Substitutions in a nanobody against an ABM domain-containing protein

The target is an ABM domain-containing protein from Pseudomonadota: MLLIVGEVRLPVGRVQAAKPAMEQVIAASREEAGCLDYTYAEDVLDPGLIRVKETWLSKAAFDEHSASSHMAQWRSSEAAGWITHRKFQIFEIGDPLSF

The starting nanobody, numbered sequentially along its chain: QVQLQESGGGLVQAGGSLRLSCAASGRIFSVKAMGWFRQAPGKEREFVAAIASRDGKTYDADSVKGRFAISRDNAKNTVYLQMNSLKPEDTAVYYCAAIDTYKSAYYSSFEFYWGQGTQVTVSS

The predicted pose of the binder on its target:
């Protein structure tokens, strides 16, 4: 499985305006067969900092996501154009441990 | 909530074939994917193959690509792992897994449900 942990920065005054485009790409990504989790969250202590968390069944599932039409639409969106900083890390992970 | 029953394991010679079956029952309507994982002695459990419930798209680990094929029968709520060109390195306990992404009306979390496992032994 792959875990994607990342962040994107938006100008604080543009976060609300970006939400419709974010909702669209999140909804489309969650419908992908290989998507286990796809979440954007605003950092409670840092307005405009959007924490991104994704979980994928495999590298192949993530590669298909990266090449999808909804990701192309997101990247070309006005909202994605407002991003001033982005950083992502990719981890290979095992299945969840029980507790 | 989801019960999984594996079958089809056993002893086979290198180059041989086996077909594993996993029948699902219980609250299966929220299952996003079903798949197979394996655990060799002294190793961590690793992904083998998965099939998505929505569209039947399949995903294979690189180590089994071209040799193993996952499929399903929706009428029987059963997934199959066809294992061809078996190698001694494929010796492991094979676990059926169901991946459930439904805990509320709109959540991004997921859970794994596991079968008891079936032993596959590949002799040289």
């Amino acid at each position: 499985m792959l875990l994607i942990v990342g962040e994107v920065r938006l100008p604080v005054g543009r976060v609300q305006a970006a939400k419709p485009a974010m909702e669209q790409v999140i909804a489309a990504s969650r419908e992908e067969a290989g998507c286990l989790d796809y979440t954007y969250a605003e950092d409670v202590l840092d307005p405009g900092l959007i924490r991104v968390k994704e979980t994928w069944l495999s590298k192949a599932a993530f590669d298909e996501h990266s090449a999808s039409s909804h990701m192309a639409q997101w990247r070309s969106s006005e909202a994605a154009g407002w991003i001033t900083h982005r950083k992502f890390q990719i981890f290979e992970i095992g299945d969840p441990l029980s507790f | 909530q989801v019960q999984l029953q594996e079958s089809g394991g056993g002893l086979v010679q290198a180059g041989g074939s086996l077909r594993l079956s996993c029948a699902a029952s219980g609250r299966i309507f929220s299952v996003k994917a079903m798949g197979w994982f394996r655990q060799a002695p002294g190793k961590e459990r690793e992904f083998v193959a998965a099939i998505a419930s929505r569209d039947g798209k399949t995903y294979d680990a690189d180590s089994v690509k071209g040799r193993f094929a996952i499929s399903r029968d929706n009428a029987k709520n059963t997934v199959y792992l066809q294992m061809n060109s078996l190698k001694p390195e494929d010796t492991a306990v094979y676990y059926c897994a169901a991946i459930d992404t439904y805990k509320s009306a709109y959540y991004s979390s997921f859970e794994f449900y596991w079968g008891q496992g079936t032993q596959v032994t590949v002799s040289s």

Every structure and outcome here is computed by a predictive model rather than measured.

Q: The first trial makes Y106H/F110H/F112D in the binder's CDR3. Y106 grazes target R30, F110 rests on target L36, D37, T55 and P96, and F112 lies against target M1, D95 and P96. What happens?

A: The combination is computed to be unfavorable, so the starting design remains the template, the best design so far. The model finds no reliable pose. Polar groups probably suit this largely nonpolar patch poorly, and D112 could repel target D95, but no substitution can be blamed individually.

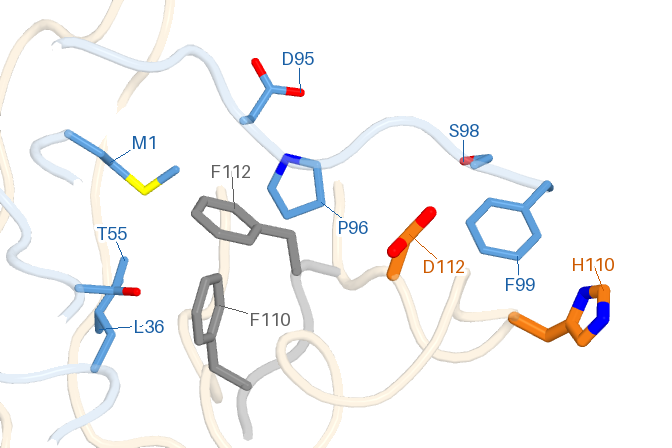
F110H and F112D overlaid on the earlier pose near target M1, L36, T55, D95 and P96, with old side chains gray, new ones orange and target residues blue. Throughout, dashed lines are the polar contacts of just the one model drawn; the text counts only contacts that most of the models share.

Q: Binder R54, in CDR2, lies against target E31, forming a salt bridge and a hydrogen bond to its backbone. In CDR3, T101 touches target L36. How does R54S/T101Y fare?

A: By the model, it is less likely to bind, and its placement is uncertain. Serine cannot replace the charge pairing, and tyrosine may be too large beside target L36. Either could be responsible.

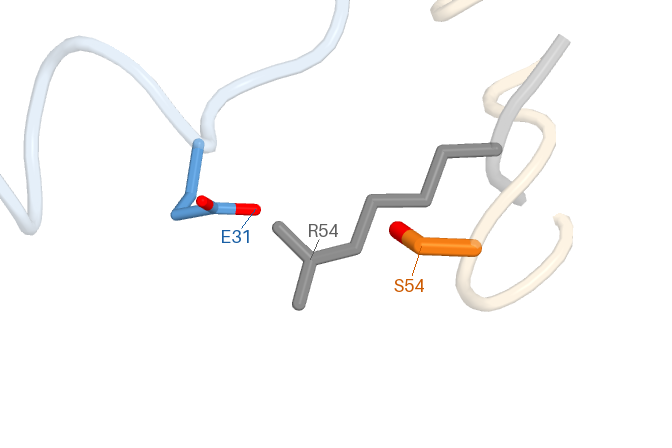
R54S beside target E31.

Q: What about F110N alone, replacing the binder ring that covers target L36, D37, T55 and P96?

A: This substitution is computed to be unfavorable, with no dependable pose. Here the effect belongs to one position. A small polar amide presumably cannot supply the broad nonpolar face that phenylalanine presents to the target's strands.

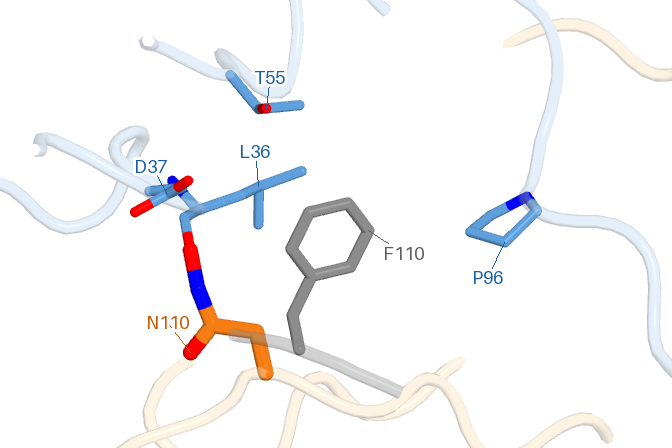
F110N among target L36, D37, T55 and P96.

Q: Binder I99 presses on target L36, S109 brushes it, and F110 covers it and its neighbors. What follows from I99L/S109T/F110M, all in CDR3?

A: The variant is far less likely to bind, by the model, which cannot place it with confidence. Each substitution roughly preserves polarity, so shape may matter around target L36: leucine branches differently from isoleucine, threonine adds a methyl group, and methionine lacks a flat ring.

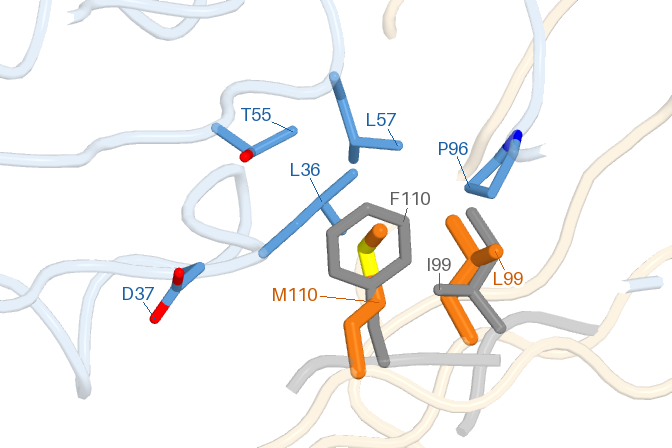
F110M and I99L near target L36, D37, T55, L57 and P96.

Q: Binder A33, in CDR1, lightly touches target L57, while S108, in CDR3, hydrogen bonds to target D37 and T39. What does A33V/S108Y do?

A: The pair is computed to be favorable and becomes the template. Y108 gives up the serine's hydrogen bonds and lies against target R30, while V33 grazes target A33 and L57. Binder F47 now meets target L57, and Y59 adds contact with target A60 and a hydrogen bond to E64, although R54 loses its packing and backbone bond with target E31. An aromatic ring suits an arginine side chain, but the gain may also come from these wider adjustments.

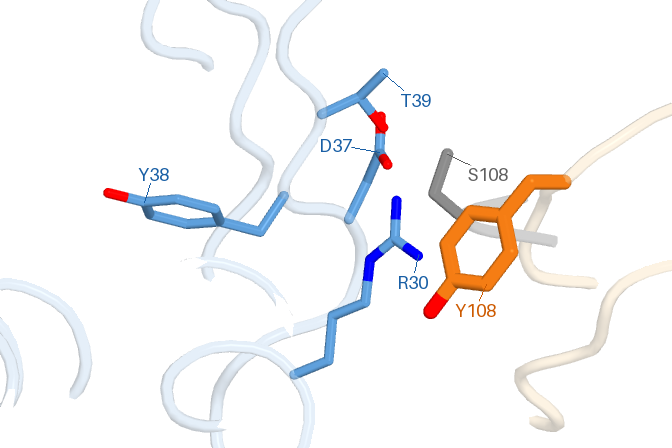
S108Y near target R30, D37, Y38 and T39.

Q: In the binder's CDR2, D55 only skims target A33, while F112 in CDR3 sits on target M1, D95 and P96. Where does D55H/F112P lead?

A: It is less likely to bind than the template, by the model. H55 makes no lasting contact, and P112 keeps only target P96. Binder F110 picks up target M1 but loses D37, and V33 and F47 gain packing on target L57 and S58, respectively. Proline probably covers too little of the surface and may also constrain the loop.

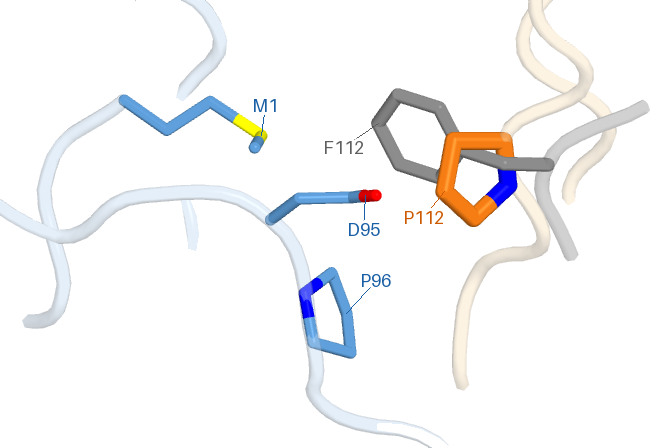
F112P beside target M1, D95 and P96.

Q: Binder Y108 leans on target R30, and F110 spans target L36, D37, T55 and P96. How does Y108M/F110I compare?

A: The model computes it to be unfavorable. M108 reaches target R30, C35, L36 and D37, but I110 retains only L36, and binder F112 loses target D95. Wider contact at 108 may fail to repay the loss of the rings.

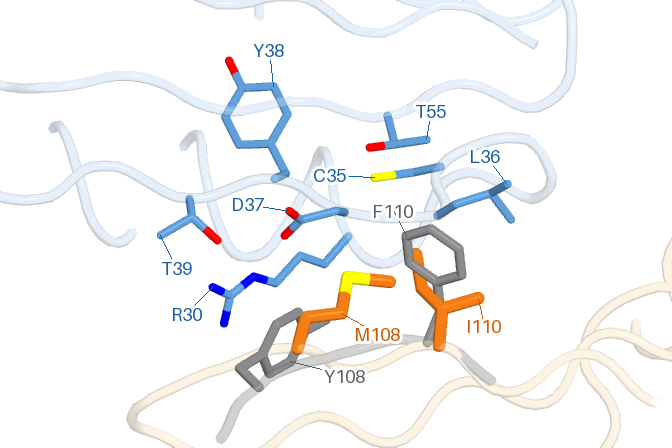
Y108M and F110I near target R30, C35, L36, D37 and T55.

Q: What if only F112H is made, at the binder ring lying on target M1, D95 and P96?

A: Binding becomes far less likely, by the model, and no trustworthy pose emerges. Histidine is still aromatic, but it is smaller and more polar. This suggests that the methionine and proline of the target call for a large nonpolar partner.

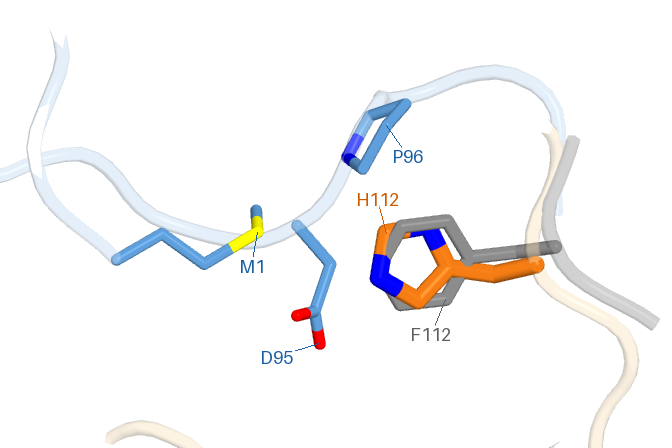
F112H beside target M1, D95 and P96.

Q: Binder A105, in CDR3, has no persistent contact with the target. What is the effect of A105G?

A: It is computed to be favorable, and G105 joins the template. The glycine makes no steady contact either, and binder F110 loses target T55, so contacts do not explain the gain. Glycine may let the loop adopt a more comfortable backbone shape.

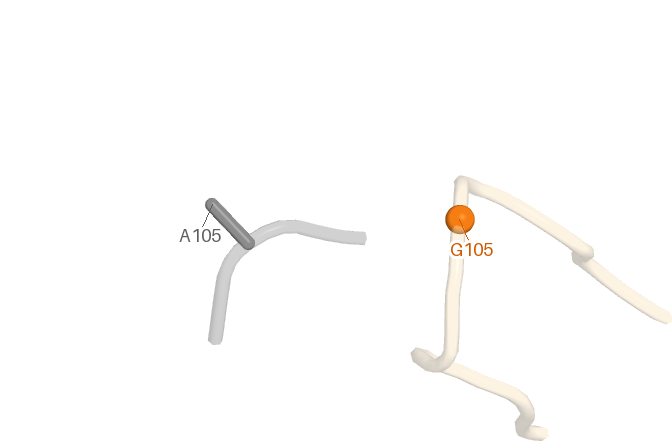
A105G, with the old binder overlaid on the new pose and no target residue near enough to draw.

Q: Binder Y106 just reaches target R30, and F110 now rests on target L36 and D37. What comes of Y106T/F110E?

A: The pair is computed to be strongly unfavorable, and the model settles on no reliable pose. Glutamate would put a negative charge against a leucine and next to the target's acidic D37. That is a plausible cause, though losing the ring at 106 may contribute.

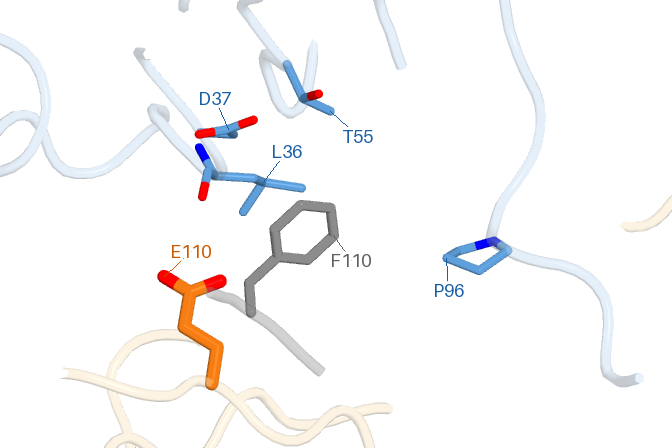
F110E overlaid on the earlier pose near target L36, D37, T55 and P96.

Q: Binder K32, in CDR1, touches target A33 and hydrogen bonds to the backbone of target R30, E32 and C35. Y59, in CDR2, covers target A33, G34, L57 and A61, and hydrogen bonds to E64 and the G34 backbone. How does K32R/Y59F do?

A: By the model, this variant is less likely to bind. R32 keeps its bonds to target R30 and C35 but loses E32 and A33. F59 preserves the packing but has no hydroxyl for hydrogen bonding. Lysine's compact tip probably fits the loop's backbone carbonyls better than arginine's broad one, though the two effects cannot be separated.

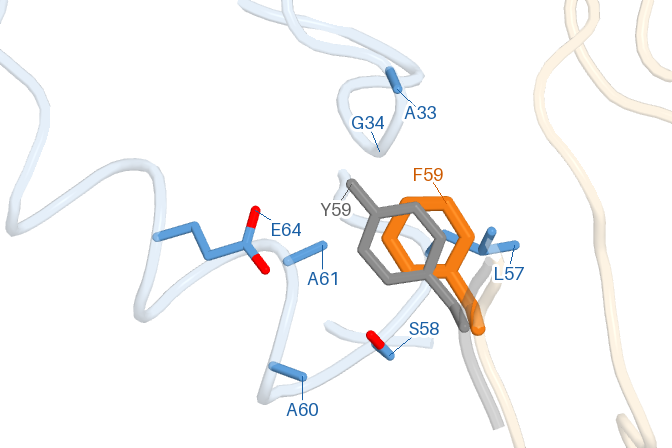
Y59F near target A33, G34, L57, A61 and E64.

Q: Binder V33 grazes target A33 and L57. Y108 lies on target R30 and, in this template, hydrogen bonds to the backbone of target L36. What does V33H/Y108W bring?

A: A strongly unfavorable result is computed. Yet H33 packs against target A33 and L57 and bonds to the A33 backbone, while W108 keeps the tyrosine's contacts and adds target D37. The contacts do not account for this outcome; crowding or burial of the polar histidine is possible.

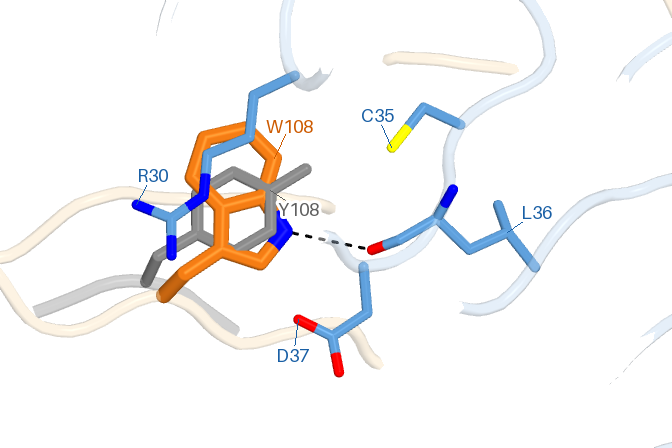
Y108W near target R30, C35, L36 and D37.

Q: Consider V33L/T101V/Y108S. Binder V33 lightly touches target A33 and L57, T101 skims target L36, and Y108 holds target R30 and the L36 backbone. Which way does it go?

A: The variant is more likely to bind, by the model, and becomes the template. L33 settles against target L57 and V101 against target L36, while S108 only brushes target R30 and the stretch from L36 to T39. Binder F110 regains target T55 and P96, and I99 eases away from target L36. Better nonpolar packing on the two leucines may outweigh the missing tyrosine, but no single substitution can take the credit.

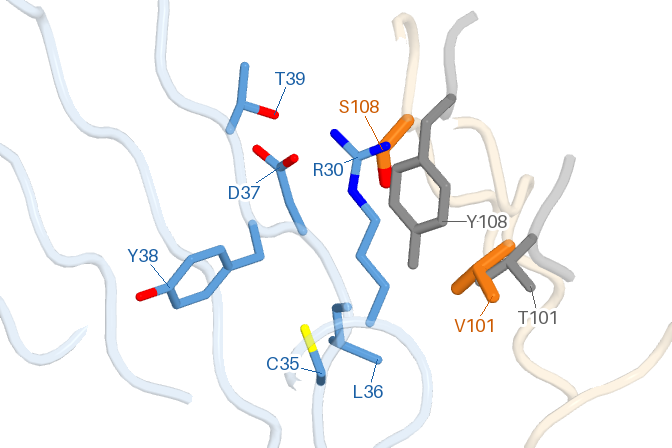
Y108S and T101V near target R30, L36, D37 and T39.

Q: Binder I99 now grazes target L36 and L57, S108 brushes target R30 and L36 through T39, and S109 skims target L36. What about I99L/S108A/S109T?

A: These substitutions are computed to be strongly unfavorable. L99 packs against target L36, but binder V101 loses that contact. A108 stays only lightly in touch with target R30, D37 and T39, and T109 has no stable contact. I99L and S109T have now appeared together in two large setbacks, so one or both may disturb the arrangement of CDR3.

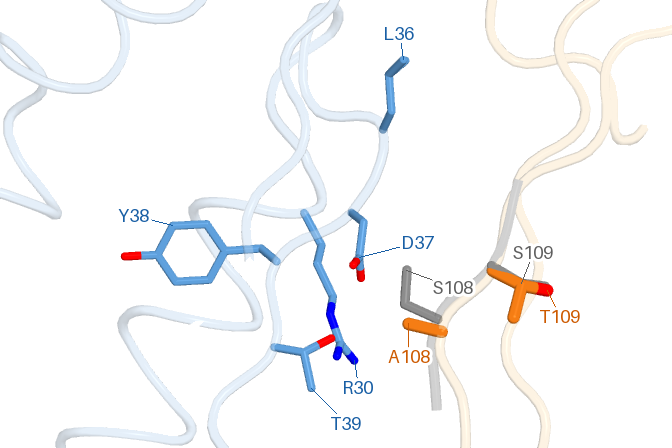
S108A and S109T near target R30, L36, D37 and T39.

Q: In CDR3, the backbone of binder S104 hydrogen bonds to target R30, and S108 sits loosely by target R30 and L36 through T39. How does S104H/S108Y fare?

A: The model rates it more likely to bind, and both substitutions enter the template. H104 has no steady contact, while Y108 again lies on target R30 and bonds to the L36 backbone. Binder I99 returns to target L36 as V101 loosens from it, and F110 gives up target T55 and P96. Tyrosine is the likelier contributor, since S108Y featured in an earlier gain, though it has not been tested alone.

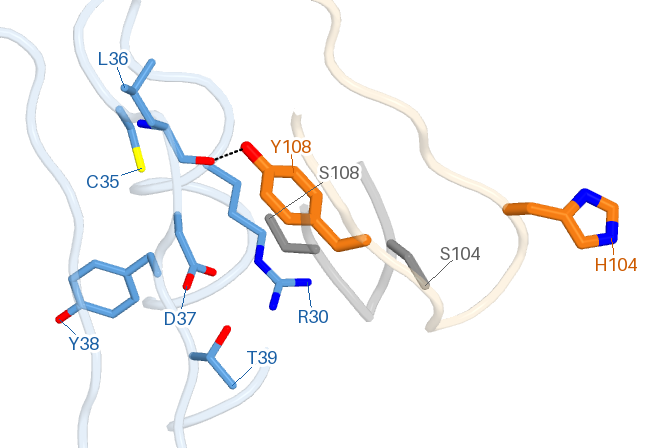
S108Y and S104H near target R30, C35, L36 and D37.

Q: Binder Y59 covers target A33, G34, L57 and A61, with hydrogen bonds to G34 and E64. Y108 engages target R30 and the L36 backbone. What happens with Y59H/Y108I?

A: It is far less likely to bind, by the model. H59 keeps only its packing on target L57 and A61, and I108 touches target R30 and D37 without the backbone bond. Binder K57 also loses target A33, and new contacts from L33, R54 and V101 do not compensate. Both tyrosines probably matter because they combine a broad ring with a far-reaching hydroxyl.

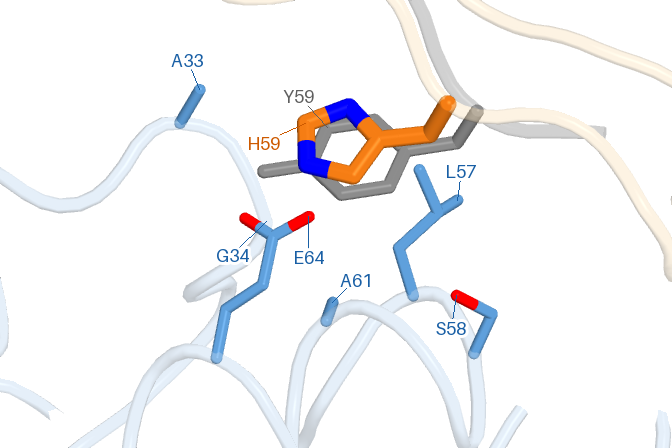
Y59H near target A33, G34, L57, A61 and E64.

Q: With binder Y108 on target R30 and the L36 backbone, and F110 on target L36 and D37, what does Y108S/F110I do?

A: This pair is computed to be unfavorable. S108 has no consistent contact, although I110 touches target L36, D37 and T55. Binder I99 and F112 both lose target L36, and K103 loses a salt bridge with target E31. Removing both rings may loosen CDR3 as a whole.

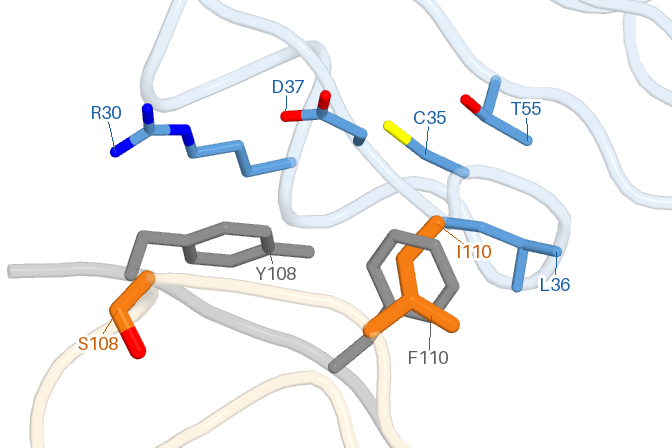
Y108S and F110I near target R30, L36, D37 and T55.

Q: Binder F110 lies on target L36 and D37, and F112 on target M1, L36 and P96. How does F110Y/F112V compare?

A: By the model, it is less likely to bind. Y110 keeps the old contacts and adds target T55, but V112 makes no lasting contact. Binder F37 and A50 gain target M1 and L57, respectively, K57 loses target A33, and Y108 moves its backbone bond from target L36 to R30. Valine's short reach is the likelier problem, leaving the merit of tyrosine at 110 unresolved.

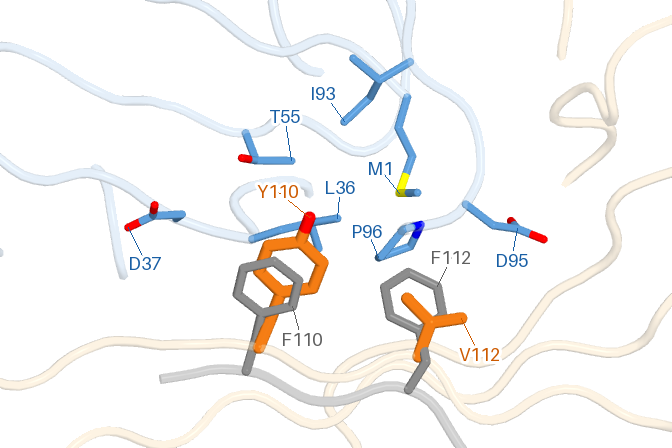
F110Y and F112V near target M1, L36, D37, T55 and P96.

The best design overall is the template from trial 15, carrying A33L/T101V/S104H/A105G/S108Y. It has a confidently modelled interface and is far more likely to bind than the starting design, by the model.

Its sequence is: QVQLQESGGGLVQAGGSLRLSCAASGRIFSVKLMGWFRQAPGKEREFVAAIASRDGKTYDADSVKGRFAISRDNAKNTVYLQMNSLKPEDTAVYYCAAIDVYKHGYYYSFEFYWGQGTQVTVSS

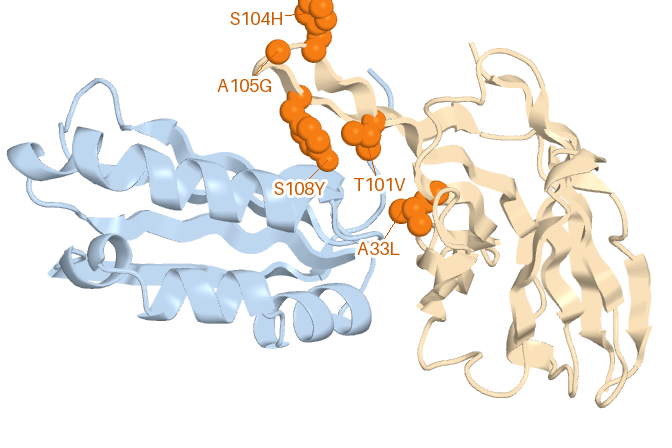
The whole final complex, with the target pale blue, the binder pale orange and the side chains that differ from the start as orange spheres.

Against this target, the predictions favor large nonpolar rings over the patch formed by target M1, L36 and P96. Binder F110 and F112 supply them, with I99 alongside, and single polar replacements of either ring are computed to be unfavorable. Tyrosine at binder 108 is favored for lying on target R30 and bonding to the L36 backbone, although serine appears in one improved design. Leucine at binder 33, beside framework F47, suits target L57. Glycine at 105 helps without steady contact, while the separate contributions of V101 and H104 remain unknown.

Around that patch, the predictions favor keeping binder K32 for the backbone of the target's R30 to C35 loop, and Y59 for both packing and hydrogen bonds to target G34 and E64. Positive binder side chains meet the target's acidic ones: R54 and K103 pair with E31, K57 with E64, and framework R45 with D95, which W114 also touches. The changes to avoid are small, polar or acidic residues at 110 and 112, and, on evidence from combined substitutions only, replacing K32, R54 or Y59, putting histidine at 33, or pairing I99L with S109T.